# Swapping side chains on a nanobody against an AlpA family regulator

The binder covers a helix near the C-terminus of the target, the tail that follows it and a neighbouring loop. The target is an AlpA family transcriptional regulator from Pseudomonadota, possibly just one domain of it, and the binder is a 113-residue nanobody. All structures and binding effects here are computed, and none has been tested experimentally.

Target sequence: MQSQPVTLIRRVELQRRVGLSKSAIYDRLDPKSTRHDPSFPRPVSLGGGRAVGFLEHEVDAYIAALVEASRAAA

Starting nanobody: QVQLQESGGGLVQPGGSLRLSCAASGTDISISILGWYRQAPGKERELVASIYGDGLTLYAESVEGRFTISRDNVKNTLYLQMNSLKPEDTAMYYCRDFTTRSWGQGTQVTVSS

Predicted complex (target, then binder):
């Protein structure tokens, strides 16, 4: 309870933060896609149903890695 | 507990090569975003290379064409092959797991005649 807070965000917010379309996100998540990325933030089931969320800290790590790389290439 | 242990640093002449290793434990690197950083005396730590779970690699302009980042998922180890080394590559080199926000302790690379 008093450890680090864990925040889940939904797919639409994930899209807004990473700047990817719905299909681009699903391509990164789909193991059969040529664009599959095992290090992309993985969905977490909400309440045991079909609804999914994404761990905010994983989304933050993905974005941080992209920002760091972009600045290094400059 | 995630632990990252670098090795393979040392003294090398200009134009030489070194291969750095970063052995990981407590995490599966195949699902992590990983990188190598370096810090020269009096300078800020800078990203040198990164690798994603899909195999995408990105390099700093200063090392592109000379350094190669790779990983061995069976050995759970990240590598940096450094060729055509220059005195300005002299630095402490660190591995980082972006996904777990973990750092190694560093290995020294010194390029000098």
């Amino acid at each position: 309870m008093q450890s680090q807070p864990v925040t889940l965000i939904r797919r639409v917010e994930l899209q807004r933060r990473v700047g990817l379309s719905k299909s681009a996100i699903y391509d990164r998540l789909d193991p059969k896609s040529t664009r599959h990325d095992p290090s992309f933030p993985r969905p977490v089931s909400l309440g045991g149903g079909r609804a999914v969320g994404f761990l905010e800290h994983e989304v933050d790590a993905y974005i941080a890695a992209l920002v760091e790389a972009s600045r290094a290439a400059a | 507990q995630v632990q990252l242990q670098e090795s393979g640093g040392g003294l090398v002449q200009p134009g030489g090569s070194l291969r750095l290793s970063c052995a990981a434990s407590g995490t599966d690197i195949s699902i992590s975003i990983l990188g190598w950083y370096r810090q020269a005396p009096g300078k800020e730590r800078e990203l040198v290379a990164s690798i994603y779970g899909d195999g995408l690699t990105l390099y700093a302009e200063s090392v592109e064409g000379r350094f190669t980042i790779s990983r061995d998922n069976v050995k759970n180890t990240l590598y940096l092959q450094m060729n055509s080394l220059k005195p300005e590559d002299t630095a402490m080199y660190y591995c980082r797991d972006f996904t777990t926000r973990s750092w190694g302790q560093g290995t020294q690379v010194t390029v000098s005649s």

Numbering is sequential along each chain and follows no antibody scheme. At the start, binder I33, Y52 and F98 lie against the target helix around Y62, A65 and L66. Binder I31, G53 and D54 meet the target loop at D37 to S39, and the framework reaches tail residue A72. Each step modifies the current lead, the best design so far.

## Step 1: F98→S/T99→S

In CDR3, F98 packs against target A65 and T99 grazes A61. With both swapped to serine, predicted binding drops. No reliable pose emerges. Lost nonpolar cover on the helix is a possible cause, though the two swaps cannot be separated.

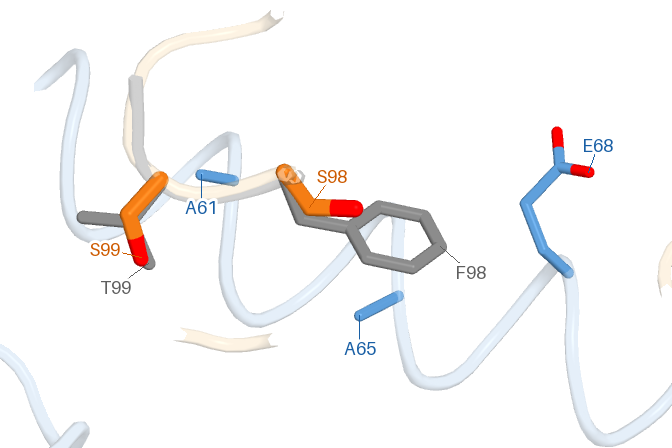
F98→S/T99→S overlaid on the lead's pose near target A61, A65 and E68, with old side chains gray, new ones orange and target residues blue. Dashes in these pictures mark polar contacts in a single prediction; the text follows the consensus of the predictions, so the two can differ.

## Step 2: L58→N

L58 in CDR2 rests on target A69. The asparagine variant is predicted to be a far tighter binder and becomes the current lead.

N58 hydrogen-bonds to the backbone of A69. Binder S50 also gains a bond and packing there, and I33 reaches target L66, while binder I31, L47 and Y52 lose packing on P38, E68 and Y62, respectively. Carbonyls at the end of a helix often lack partners, so an amide probably suits this spot better than leucine.

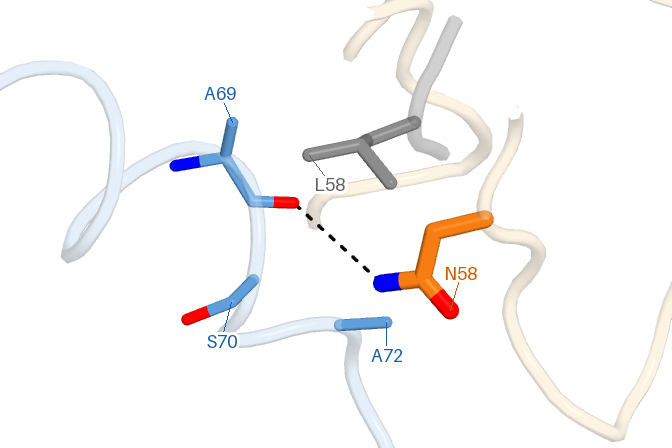
L58→N beside target A69, S70 and A72.

## Step 3: R96→I

R96 in CDR3 forms a salt bridge with target E68. According to the prediction, the isoleucine variant binds far worse than the current lead. Its placement is uncertain. Isoleucine cannot pair with a carboxylate, which likely leaves E68 short of a partner.

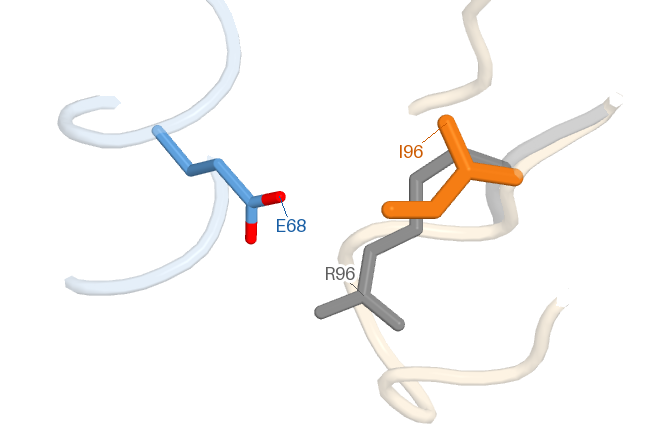
R96→I overlaid on the lead's pose near target E68.

## Step 4: I33→P

I33 in CDR1 sits against target Y62, A65 and L66. With proline here, the modelled interaction suffers badly, and no dependable pose is found. Proline has less reach and constrains the backbone, either of which could spoil the fit to this hydrophobic patch.

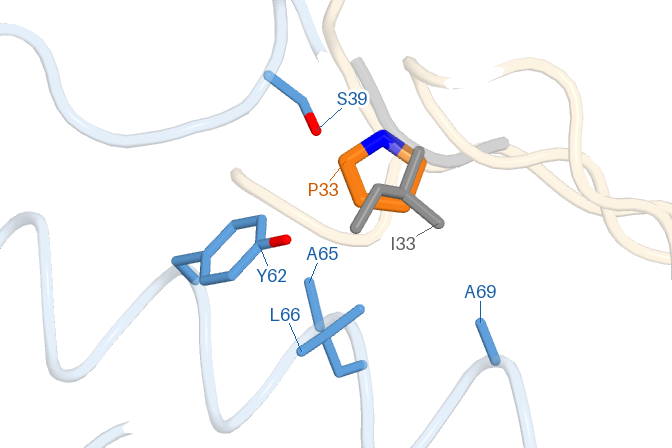
I33→P overlaid on the lead's pose near target Y62, A65 and L66.

## Step 5: I31→D/D54→Y

I31 in CDR1 only brushes target P38 and S39, while D54 in CDR2 packs against D37. After both swaps, the interface is predicted to be much less stable.

The new residues make the same contacts as the old, but binder Y52 loses its hydrogen bond to the target A69 backbone. That hardly explains so large a drop, and neither swap can be singled out.

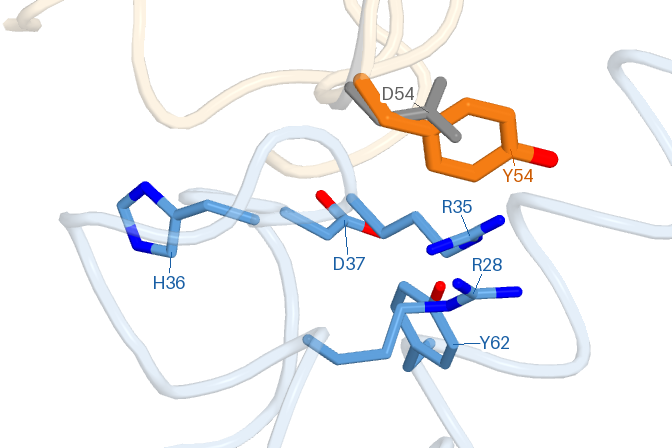
D54→Y near target R35, H36 and D37.

## Step 6: I33→Y

Tyrosine takes the place of I33 against target Y62, A65 and L66. Binding falls steeply, per the model, and the complex has no trustworthy pose. Together with proline, this suggests a site fitted to a medium aliphatic side chain, with little room for a ring tipped by a hydroxyl.

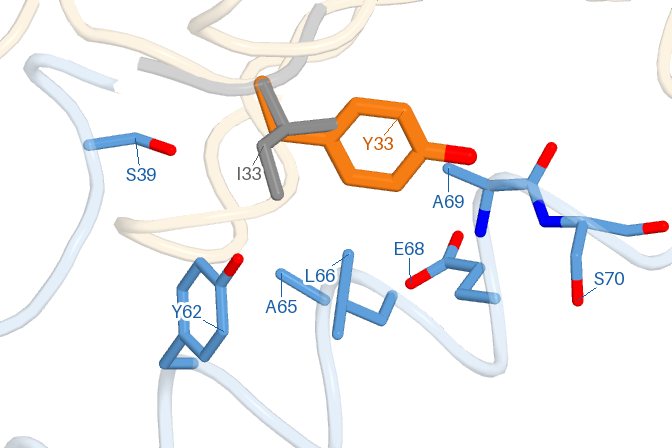
I33→Y overlaid on the lead's pose near target Y62, A65 and L66.

## Step 7: F98→N

In the current lead, F98 covers target A65, E68 and A69. The asparagine variant is expected to be a far looser binder. It cannot be placed with confidence. The alanine methyl groups offer an amide nothing to bond with, so this position probably needs a nonpolar side chain.

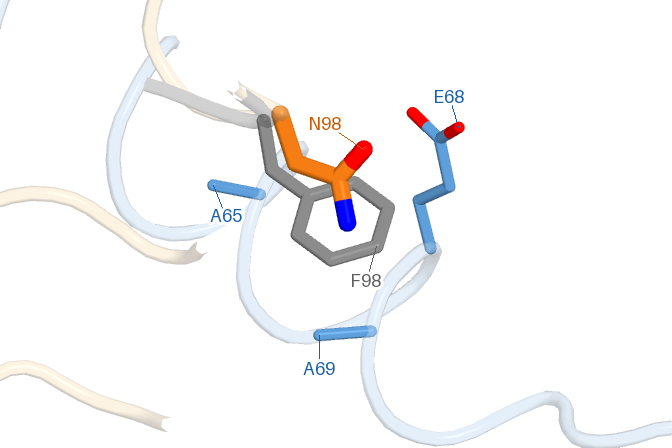
F98→N overlaid on the lead's pose near target A65, E68 and A69.

## Step 8: Y52→R

Y52 in CDR2 packs on target L66 and A69 and hydrogen-bonds to the backbone of A69 and S70. The prediction has the arginine variant binding worse than the current lead.

R52 keeps only the L66 packing and brings its charge near target R28. Binder D54 also ends up close to the like-charged target D37. Lost bonds and added repulsion plausibly both contribute.

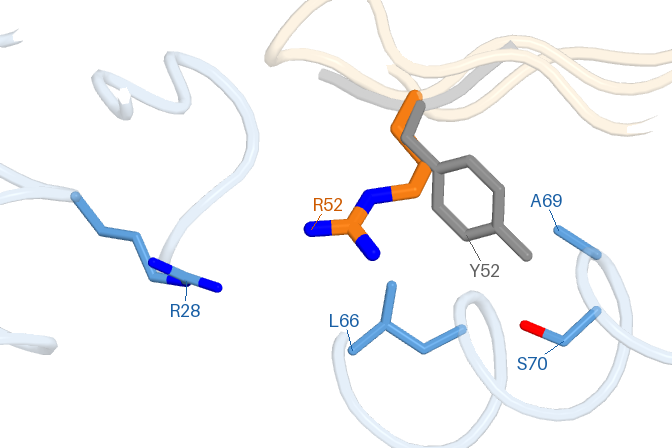
Y52→R near target R28, L66, A69 and S70.

## Step 9: G53→W

G53 in CDR2 lightly touches the target loop from H36 to S39. With tryptophan, the computed interaction suffers severely. No convincing pose results, perhaps because the indole cannot fit where the two loops approach.

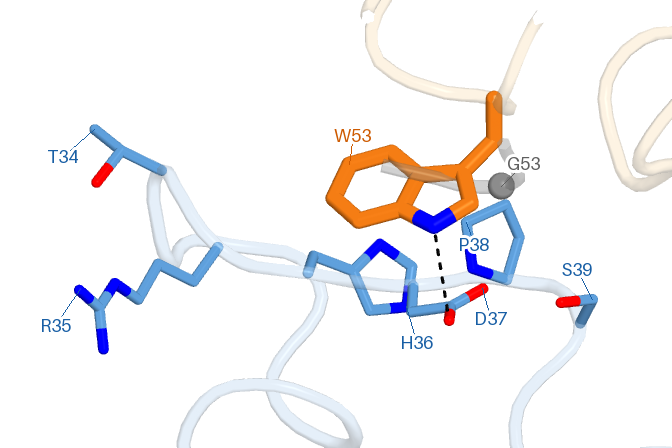
G53→W beside target H36, D37, P38 and S39.

## Step 10: G53→T

The same glycine, skimming target H36 to S39, becomes threonine. The modelled interface is much less stable, again without a settled pose. Even a modest side chain may be too much, or the CDR2 turn may need backbone angles that favor glycine.

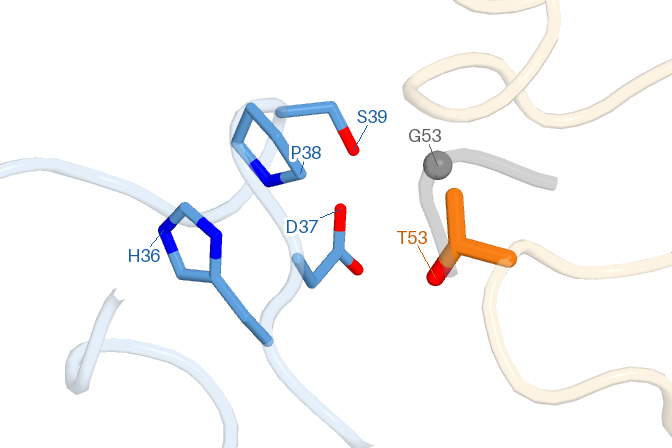
G53→T beside target H36, D37, P38 and S39.

## Step 11: I31→R

I31 makes only glancing contact with target P38 and S39. With arginine, predicted binding rises, and this variant becomes the current lead.

R31 packs against target R42 despite their like charges. Arginines can stack, and the longer side chain reaches surface that isoleucine misses, so the added packing may outweigh the repulsion.

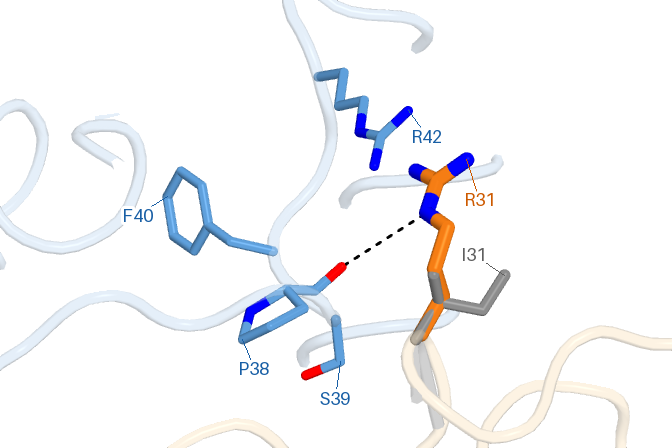
I31→R near target P38, S39 and R42.

## Step 12: G53→D

G53 now just grazes target D37, P38 and S39. The aspartate variant is predicted to bind far more loosely than the current lead, and its pose is unresolved. Repulsion from D37 could contribute, but the neutral replacements also fare poorly, so losing glycine is the simpler explanation.

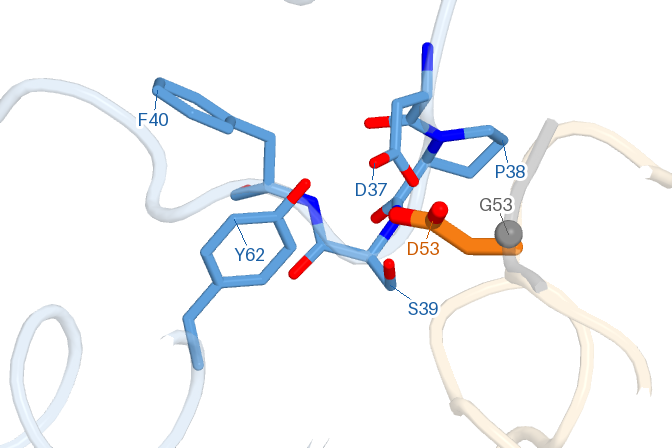
G53→D overlaid on the lead's pose near target D37, P38 and S39.

## Step 13: D54→T/F98→L

D54 packs against target D37, and F98 against A65, E68 and A69. According to the prediction, the double variant binds better, and both swaps pass into the current lead.

T54 and L98 keep those contacts, while binder L47 loses its packing on target R71. Threonine removes a negative charge beside D37, and leucine stays hydrophobic with less bulk. Either or both could account for the gain.

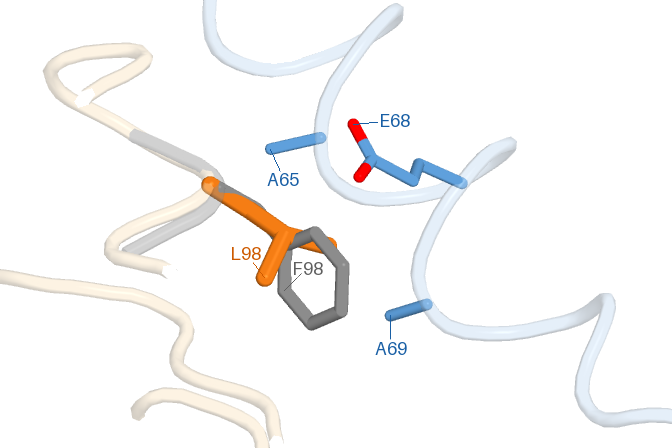
F98→L against target A65, E68 and A69.

## Step 14: S32→G/R96→Q

S32 in CDR1 brushes target S39, and R96 holds the salt bridge to E68. With both swapped, the predicted interaction suffers greatly and no reliable pose remains. Losing the charge fits the result of R96→I, though a more flexible CDR1 may also matter.

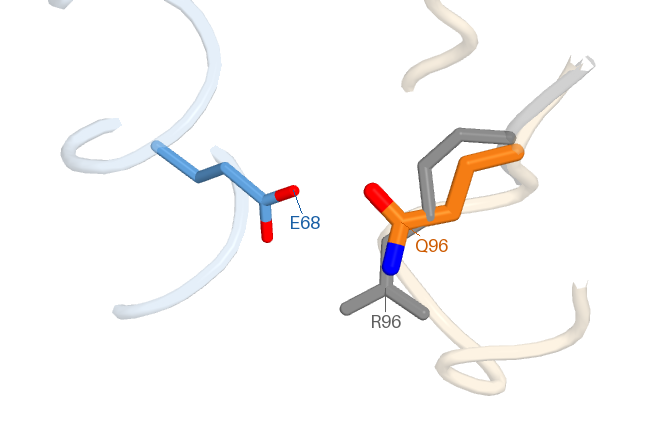
R96→Q overlaid on the lead's pose near target E68.

## Step 15: G53→Y

Tyrosine replaces G53 at its faint contact with target D37 to S39. The interface is computed to be far less stable, and the binder's position is uncertain. Aromatic, polar and acidic replacements all behave alike, pointing to limited space or a backbone requirement.

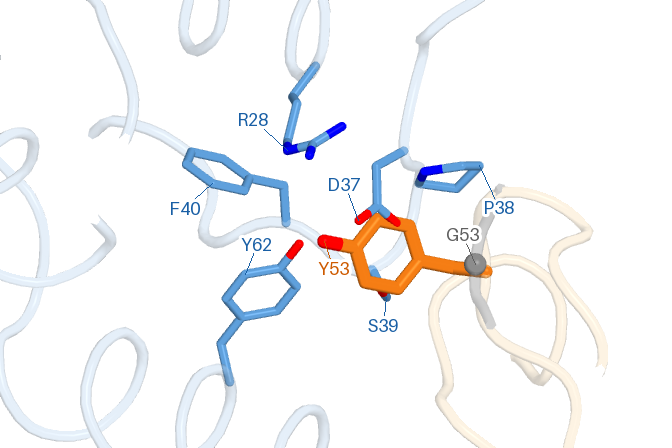
G53→Y overlaid on the lead's pose near target D37, P38 and S39.

## Step 16: L98→A

L98 spans target A65, E68 and A69. With alanine, binding drops, per the model.

A98 reaches only A65. Binder R96 adds packing on target E68, but binder A60 and E61 lose their contacts with tail residues A73 and A74. A methyl group seems too small to cover this stretch of helix.

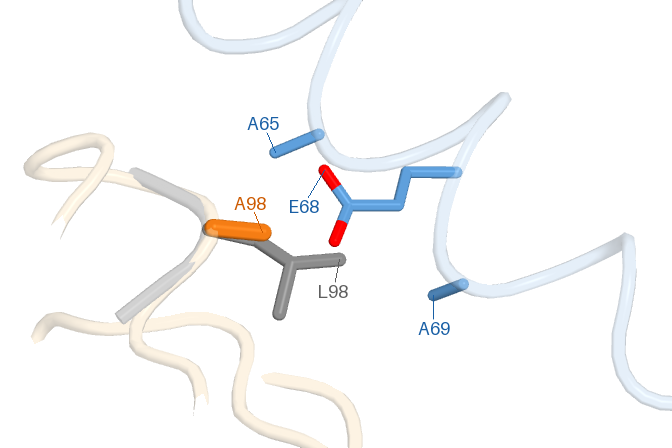
L98→A near target A65, E68 and A69.

## Step 17: S30→K/R31→P

In CDR1, S30 grazes target P38 and R31 packs against R42. The double variant is predicted to be a looser binder than the current lead.

K30 gains packing on P38, while P31 leaves R42 and only skims P38 and S39. Losing the R42 contact fits step 11, although the lysine's effect is not isolated.

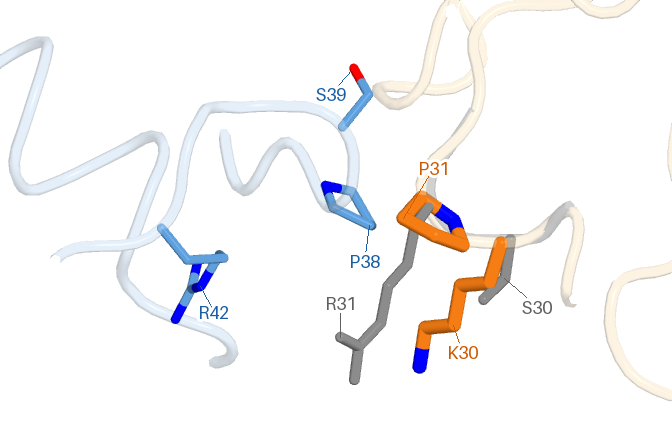
S30→K/R31→P near target P38, S39 and R42.

## The final design

The best design is the lead from step 13, carrying I31→R/D54→T/L58→N/F98→L. It is predicted to bind far better than the starting nanobody, with a confidently modelled interface.

Final sequence: QVQLQESGGGLVQPGGSLRLSCAASGTDISRSILGWYRQAPGKERELVASIYGTGLTNYAESVEGRFTISRDNVKNTLYLQMNSLKPEDTAMYYCRDLTTRSWGQGTQVTVSS

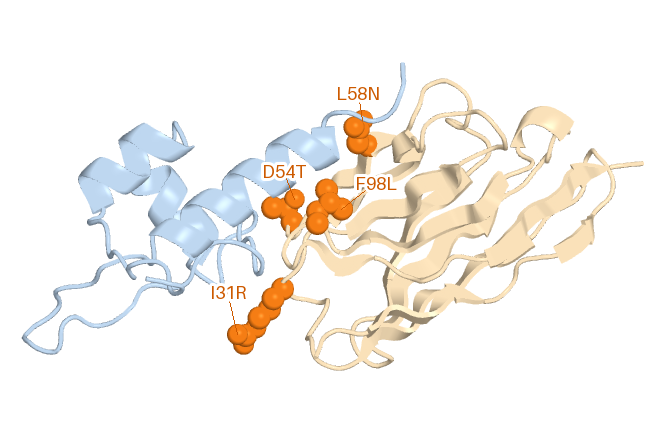
The whole final complex, with the target pale blue, the binder pale orange and side chains that differ from the start as orange spheres.

## What this target wants from a binder

The predictions favor medium aliphatic side chains on the target helix: isoleucine at binder position 33 against Y62, A65 and L66, and leucine at 98 against A65, E68 and A69. Phenylalanine also serves at 98. Target E68 is best met by binder R96, with a supporting hydrogen bond from Y37.

At the helix end, the models favor hydrogen-bond donors for the backbone of target A69 and S70, supplied by binder S50, Y52 and N58. Asparagine at 58 gives the largest predicted gain. Framework residues L47, A60 and E61 hold the target's tail. Along the target loop, the preferred design keeps glycine at 53, reaches R42 with arginine at 31, and sets threonine at 54 against D37, though that last swap is never tested alone.

The predictions argue against replacing G53, removing the charge at 96, proline or tyrosine at 33, small or polar residues at 98, and arginine at 52.